# Substitutions in a minibinder against NusB

The target was the transcription antitermination protein NusB from Spiroplasma.

Target sequence: MEKKISELKNRRRKAIQILYRLFLLDENTNKIKQEVLDGFQLETFDEELNDYILDLLENTEEYKDIISELLPETWNWTRLPKVIQSILINAIYEIRKEITPKAVVINESIELTREYLPSFETSFVNGLLDNVKIEN

Starting binder sequence: QITYNKYRKKVFDIFNKLLDAKFKGEYDKLIEYYEELNYLEDEVKELLEDPDVDEEDKKVLREILEQIDPLKELAEEMIEAHQ

Predicted starting complex, target first:
């Protein structure tokens, strides 16, 4: 049957953790993927979670480009705090792959922004993600 | 032995613990993990002054130190917002 809401929220948090390491360390995705496969980041084996994370990492550069196109003129990728980068990349993955309805992704991303970086303008997150389109 | 993976793993571990503590509302653990960052920072600074650590390792340690600063800022924000 469908995953519980709590399981989906936990998956989202794990994805954000891994993306944060990618952006914090400015590493290529292959090194991070190998760390995931070696079990450094996931305490229990979960094939669906692993597949999610590996597929997410494969698409990260494309999603950076999407964000860069959607950013206001005075913003660029490097101006975004790394935790916000992480929230947005996972959010775009969920929206474009139709894993989670867009409205749900936006609300969850705003919640995470308030939780992890409350000084950041959540209207920014809402406005950016509202413009993201489903992958064809 | 000092390896890039050891310190990189420590930074990752602390970040994961901060997020988990925030999710669970465990304020005392946020403070504890912030102190782990300060300790890790001091350890890295000591290694950077150690003449027995070669320059390739020091280059990596400088990168680790630069990664700690924004993580400390994130931890401070999480602690402040918990109130």
């Amino acid at each position: 049957m469908e995953k519980k809401i709590s399981e989906l929220k936990n998956r989202r948090r794990k994805a954000i953790q891994i993306l944060y390491r990618l952006f914090l360390l400015d590493e290529n995705t292959n090194k991070i993927k190998q760390e995931v496969l070696d079990g450094f980041q996931l305490e229990t084996f979960d094939e669906e979670l692993n597949d999610y994370i590996l597929d997410l990492l494969e698409n990260t550069e494309e999603y950076k480009d999407i964000i860069s196109e959607l950013l206001p003129e005075t913003w660029n990728w490097t101006r975004l705090p790394k935790v916000i980068q992480s929230i947005l990349i996972n959010a775009i993955y969920e929206i474009r792959k139709e894993i989670t309805p867009k409205a749900v992704v936006i609300n969850e991303s705003i919640e995470l922004t308030r939780e992890y970086l409350p000084s950041f303008e959540t209207s920014f997150v809402n406005g950016l993600l509202d413009n993201v389109k489903i992958e064809n | 032995q000092i390896t890039y993976n050891k310190y990189r793993k420590k930074v990752f571990d602390i970040f994961n613990k901060l997020l988990d503590a925030k999710f669970k509302g465990e304020y005392d653990k946020l403070i504890e993990y912030y102190e782990e960052l300060n300790y890790l920072e001091d350890e890295v600074k000591e290694l950077l002054e150690d003449p027995d650590v070669d320059e390739e390792d020091k280059k990596v340690l400088r990168e680790i130190l630069e990664q700690i600063d924004p993580l400390k800022e994130l931890a401070e924000e999480m602690i402040e917002a918990h109130q």

Nothing was measured in an assay; all structures and effects on binding were computed predictions.

## 1. R8H and F12Y

In binder helix 1, R8 formed salt bridges with target E27 and E35 beside the like-charged K31, while F12 lay against target R21 and L25. The predicted effect of substituting both was negative. No reliable binding pose emerged, so neither substitution could be singled out, and the starting design remained the current lead.

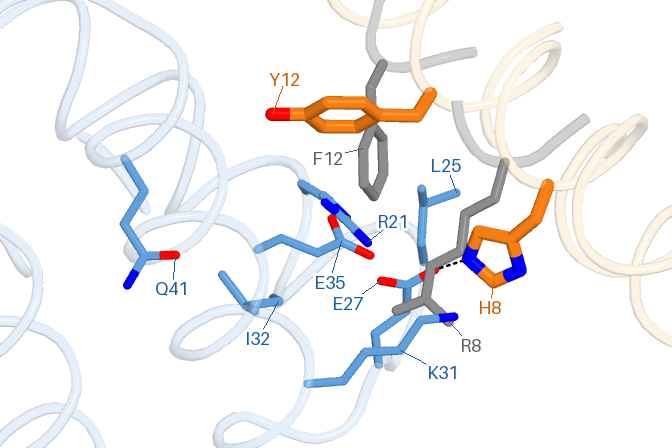
R8H and F12Y near target R21, L25, E27 and E35, with old side chains in gray, new ones in orange and target residues in blue. These views use one predicted model apiece and draw its polar contacts as dashes; some don't hold up in repeat predictions, and the text doesn't count them.

## 2. L19M, F23M and P70E

Binder L19 touched target Q17 and Y116, F23 touched target R13, and P70, in helix 3, only grazed target Y20 and L24. Predicted affinity increased greatly, and this variant became the current lead.

The methionines kept their predecessors' partners. In a shifted pose, binder E70 formed a salt bridge and a backbone hydrogen bond with target K82, and binder L74 reached target V83 and L117. Removing a helical proline and adding a complementary charge plausibly helped, although no substitution was isolated.

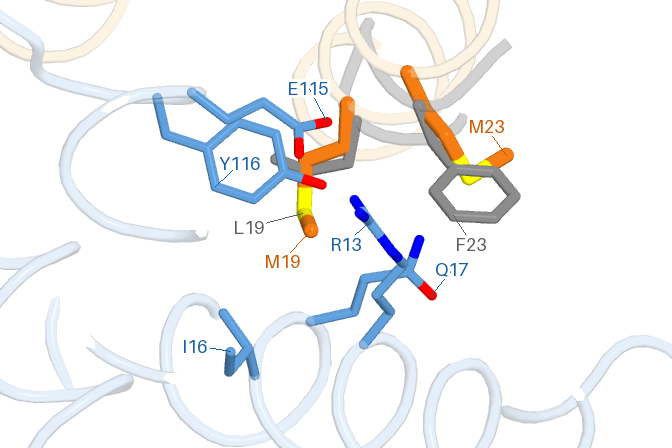
L19M and F23M near target R13, Q17 and Y116.

## 3. V11T

V11, in binder helix 1, rested against target L25. Threonine was computed to be unfavorable and was discarded. It touched target L24 instead, while helix 3 lost contacts with target Y20, L24 and L25. A hydroxyl probably suited the target's leucine patch less well than a methyl group.

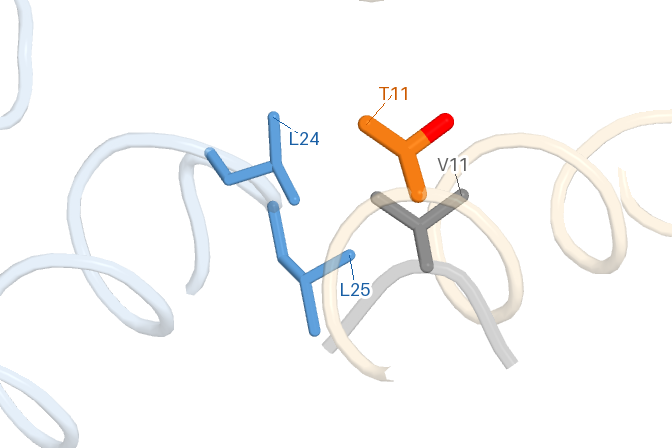
V11T beside target L24 and L25.

## 4. F15K

The ring of F15, in binder helix 1, met target Q17 and Y20. Lysine was predicted to destabilize the complex, so the current lead stood. The binder adopted a different pose, with K15 forming a salt bridge to target E35, suggesting that the ring had helped anchor the previous arrangement.

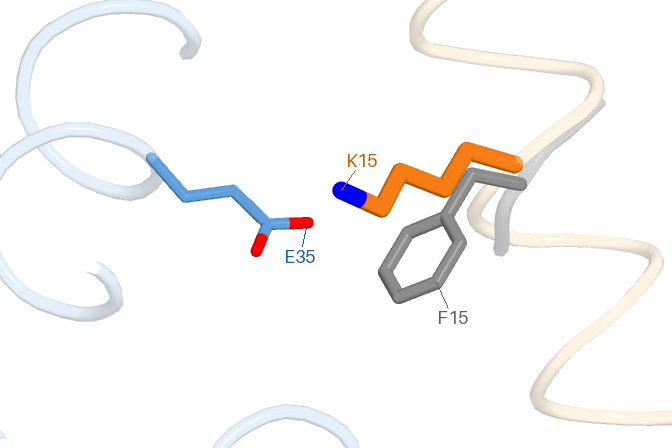
F15K with target E35, the old binder superimposed on the new pose.

## 5. F12Y

Binder F12 now contacted target Q17 and R21. Tyrosine had a positive predicted effect and was carried forward. Its partners were unchanged, so the contacts did not explain the gain, although a hydroxyl might suit these polar surroundings. The result cast suspicion on R8H in variant 1, albeit in a different background.

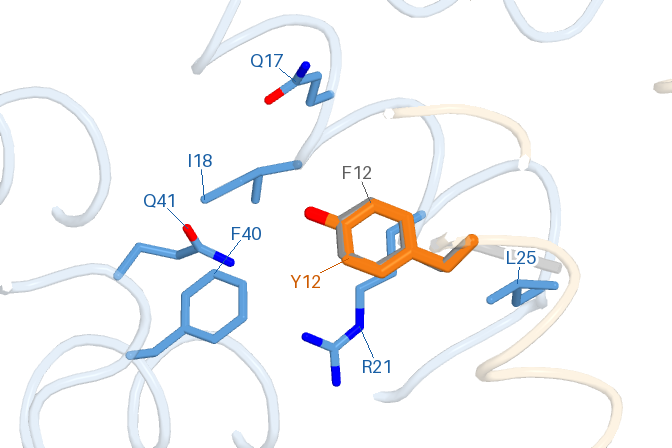
F12Y among target Q17, R21 and Q41.

## 6. F15Y, L71K and E77Y

Binder F15 touched target Q17 and Y20. In helix 3, L71 met target Y20, and E77 lay along the target loop of L117, P118 and S119, hydrogen bonding to S119. With all three substituted, predicted affinity decreased, and none was kept.

The binder settled differently: Y15 hydrogen bonded to target Q41, K71 bonded to the backbone of target F40, and Y77 met target L24 and L25. The rearrangement could not be traced to any one substitution.

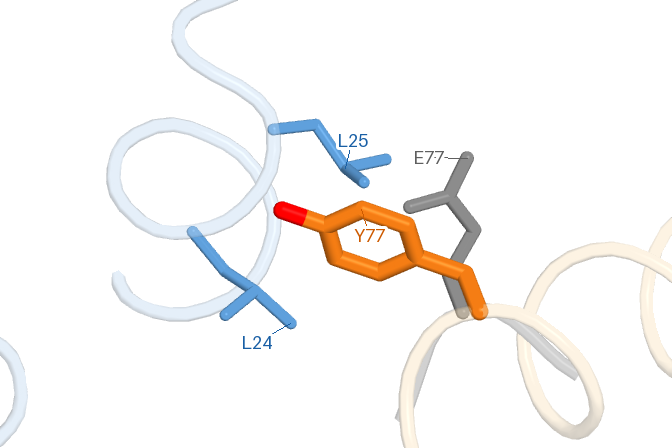
E77Y with target L24 and L25, the old binder superimposed on the new pose.

## 7. M19F, E70L and M78L

Binder M19 sat among target R13, I16, Q17 and Y116, while E70 paired with target K82 and M78, in helix 3, touched target Y116. The combination was computed to be strongly unfavorable and was dropped. The binder could not be placed with confidence. Crowding at position 19 and removal of the charge at 70 were both possible causes.

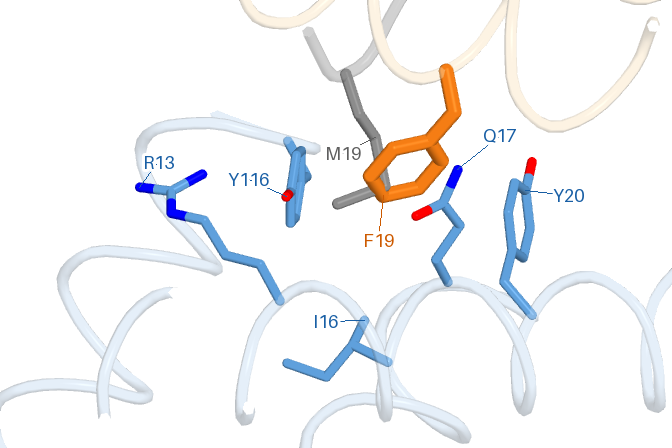
M19F among target R13, I16, Q17 and Y116.

## 8. Y12W

Binder Y12 lay against target Q17 and R21. Tryptophan was predicted to destabilize the complex severely, and tyrosine stayed. With no dependable pose there were no contacts to inspect, but the indole may have been too bulky for a site that accepted a single ring.

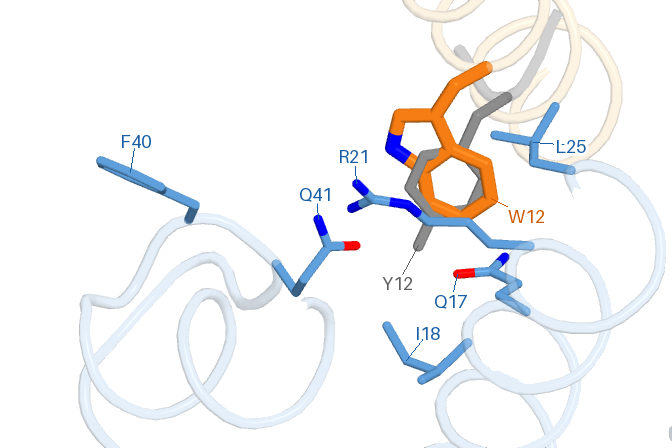
Y12W near target Q17, R21 and Q41.

## 9. M23H

M23, late in binder helix 1, leaned on target R13. Histidine increased predicted affinity, giving a new current lead. H23 preserved that contact and added a hydrogen bond to R13, probably because an unprotonated ring nitrogen is a better acceptor than methionine's sulfur.

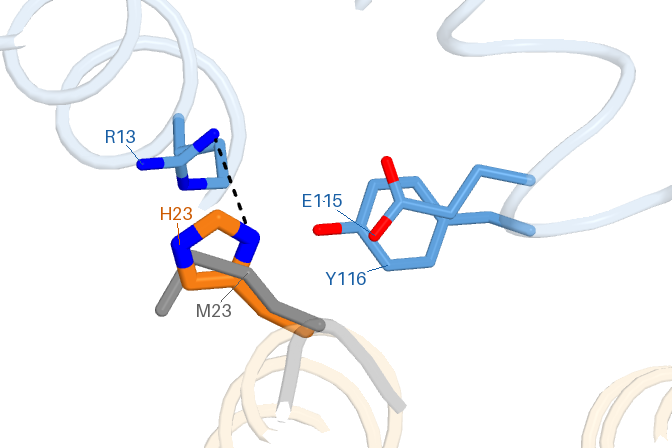
M23H beside target R13, E115 and Y116.

## 10. R8K, K22R and Q67Y

Binder R8 now touched target L25, and K22 touched target E115 and Y116. Q67, in helix 3, contacted target L24 and hydrogen bonded to its backbone. The predicted effect was strongly negative, and the variant was set aside.

K8 kept the same partner, and R22 added a hydrogen bond to the backbone of target E115. Y67 met target L24 and K82 but lacked glutamine's hydrogen bond, and binder M19 lost target R13. Either loss may have contributed.

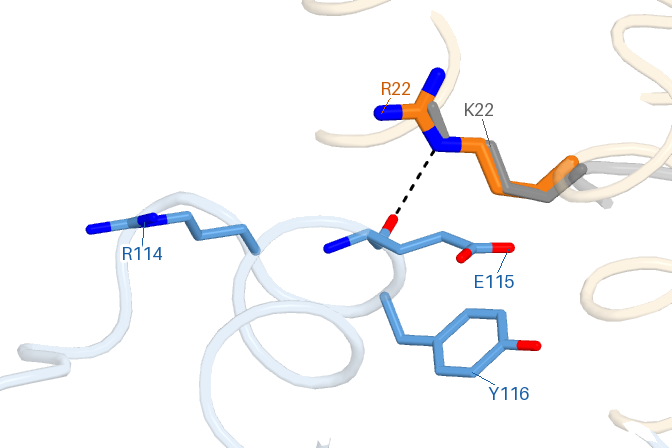
K22R near target R114, E115 and Y116.

## 11. K22R

Here K22, the helix 1 neighbor of target E115 and Y116, was substituted alone. Arginine was computed to be unfavorable and was not retained. It again bonded to the E115 backbone, but binder R8 lost target L25 and binder M19 lost target R13, perhaps outweighing the new bond. The larger penalty in variant 10 implied additional harm from R8K, Q67Y or both.

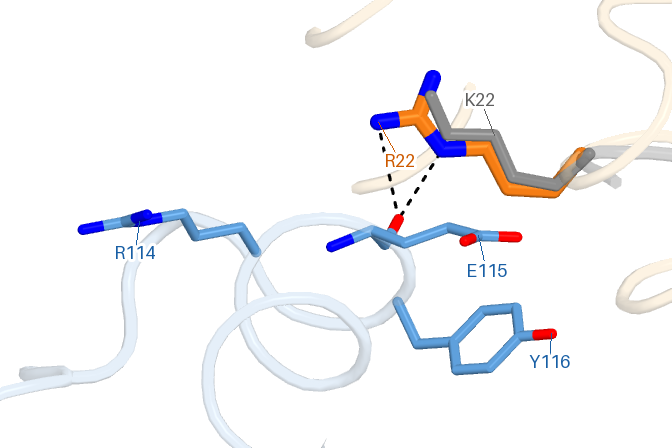
K22R beside target R114, E115 and Y116.

## 12. M19D

Binder M19 occupied the space between target R13, I16, Q17 and Y116. Predicted affinity decreased sharply with aspartate, so methionine remained.

D19 made a salt bridge with target R13 and hydrogen bonds to target Q17 and Y116. However, binder Y12 and N16 lost their packing against Q17, and binder E70 lost its salt bridge. Stripping water from a short, charged side chain probably cost more than its new bonds repaid.

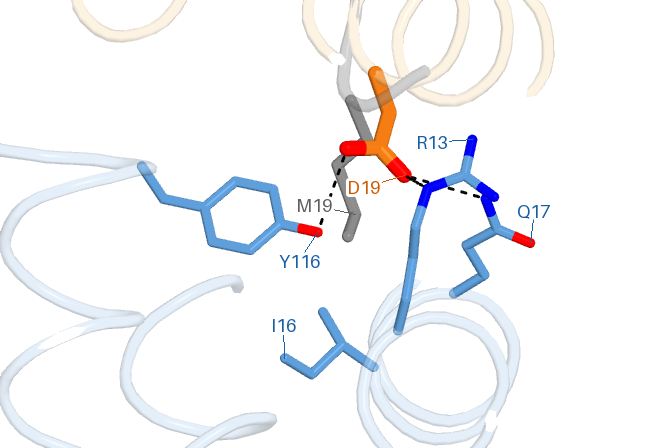
M19D among target R13, I16, Q17 and Y116.

## 13. L74I

L74, in binder helix 3, nestled against target V83, Y116 and L117. Its isomer had a large negative predicted effect and was rejected. I74 reached only V83, while binder Y12 and F15 lost packing against target Q17. Branching nearer the backbone likely left this hydrophobic patch poorly filled.

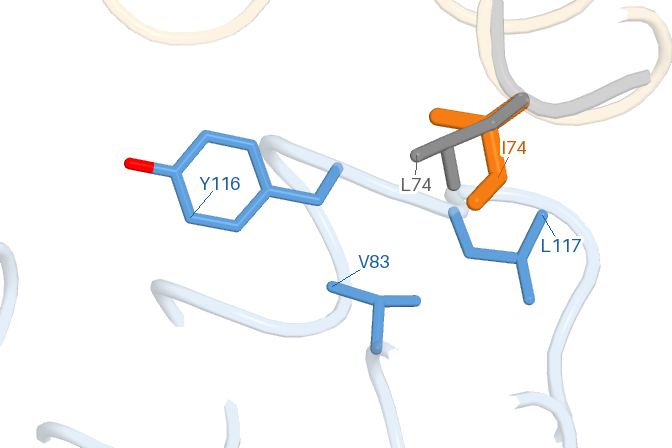
L74I against target V83, Y116 and L117.

## 14. K9E and K22R

In binder helix 1, K9 scarcely reached target L25, while K22 contacted target E115 and Y116. The pair of substitutions was predicted to stabilize the complex, and both entered the current lead.

E9 formed a salt bridge with target R21. As before, R22 bonded to the backbone of target E115 and binder M19 lost target R13. Because K22R alone had been unfavorable in the same background, the gain probably depended on the new charge pair from K9E.

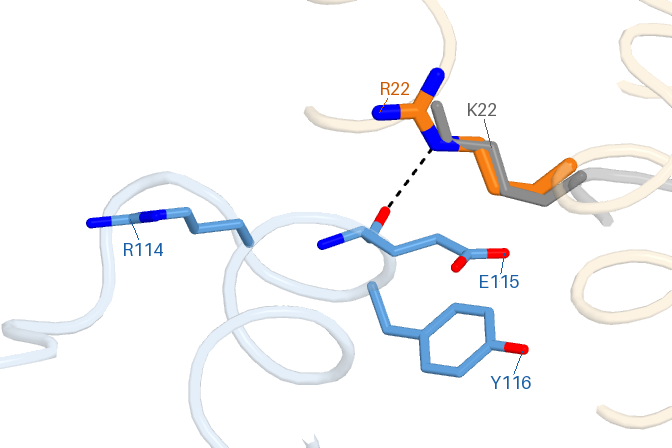
K22R with target R114, E115 and Y116.

## 15. E77F

Binder E77 lay along target L117, P118 and S119, hydrogen bonding to the serine's backbone and side chain. Phenylalanine was computed to be highly unfavorable, leaving the current lead unchanged. F77 touched only P118. This loop apparently called for hydrogen bond acceptors, which the ring lacked.

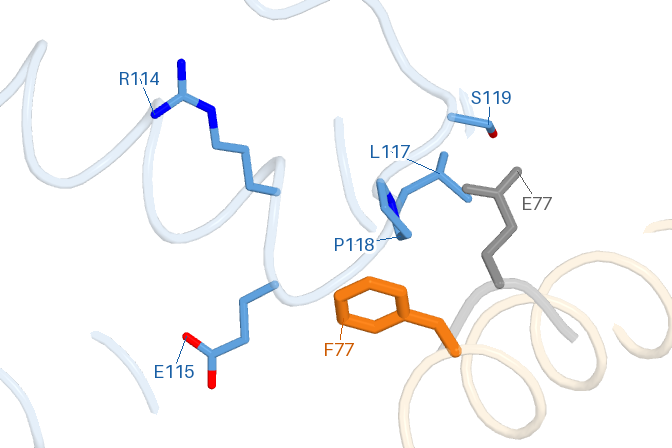
E77F beside target L117, P118 and S119.

## 16. Y12A and E70V

Binder Y12 now touched target Q17, Y20 and R21 and hydrogen bonded to target Q41 and the Q17 backbone. Binder E70 met target P81 and paired with target K82. Substituting both decreased predicted affinity, and neither change was kept.

A12 retained only Y20 and R21, and V70 merely brushed target L117. Lost polar bonds at both sites offered a likely reason, though their shares could not be separated.

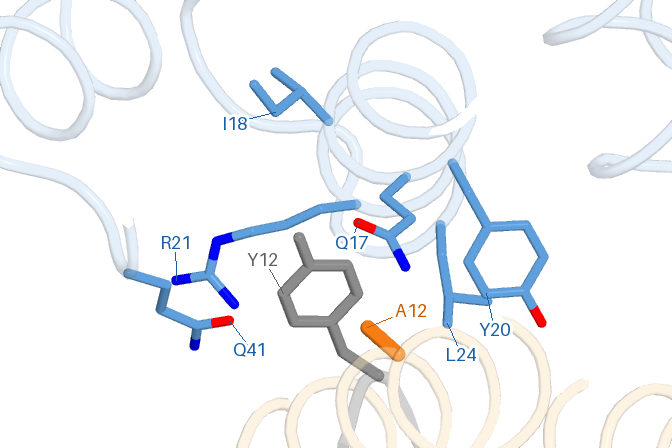
Y12A among target Q17, Y20, R21 and Q41.

## The final design and what the predictions favored

Variant 14 was the best overall, carrying K9E, F12Y, L19M, K22R, F23H and P70E. Its interface was modelled with confidence, and its predicted affinity was far above that of the starting design.

Final binder sequence: QITYNKYREKVYDIFNKLMDARHKGEYDKLIEYYEELNYLEDEVKELLEDPDVDEEDKKVLREILEQIDELKELAEEMIEAHQ

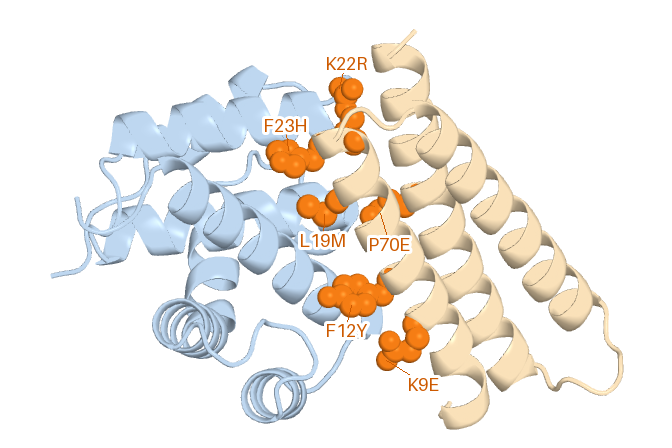
The final complex, with the target in pale blue, the binder in pale orange and side chains differing from the start as orange spheres.

Along binder helix 1, the predictions favored a core of tyrosine at 12, phenylalanine at 15 and methionine at 19, covering target Q17, Y20 and Y116. At its edges they favored partners for the target's arginines: glutamate at 9 for R21 and histidine at 23 for R13. Along helix 3, they favored leucine at 74 against target V83 and L117, and glutamate at 77 for target S119. Glutamine at 67 and glutamate at 70 bonded to target L24 and K82, respectively, but were only varied in combinations.

The predictions argued against charge at binder positions 15 and 19, tryptophan at 12, threonine at 11, isoleucine at 74 and phenylalanine at 77. Arginine at 22 was unfavorable alone, despite its place in the final design. New polar bonds tended to be favored when they were added around the core and left its packing largely intact.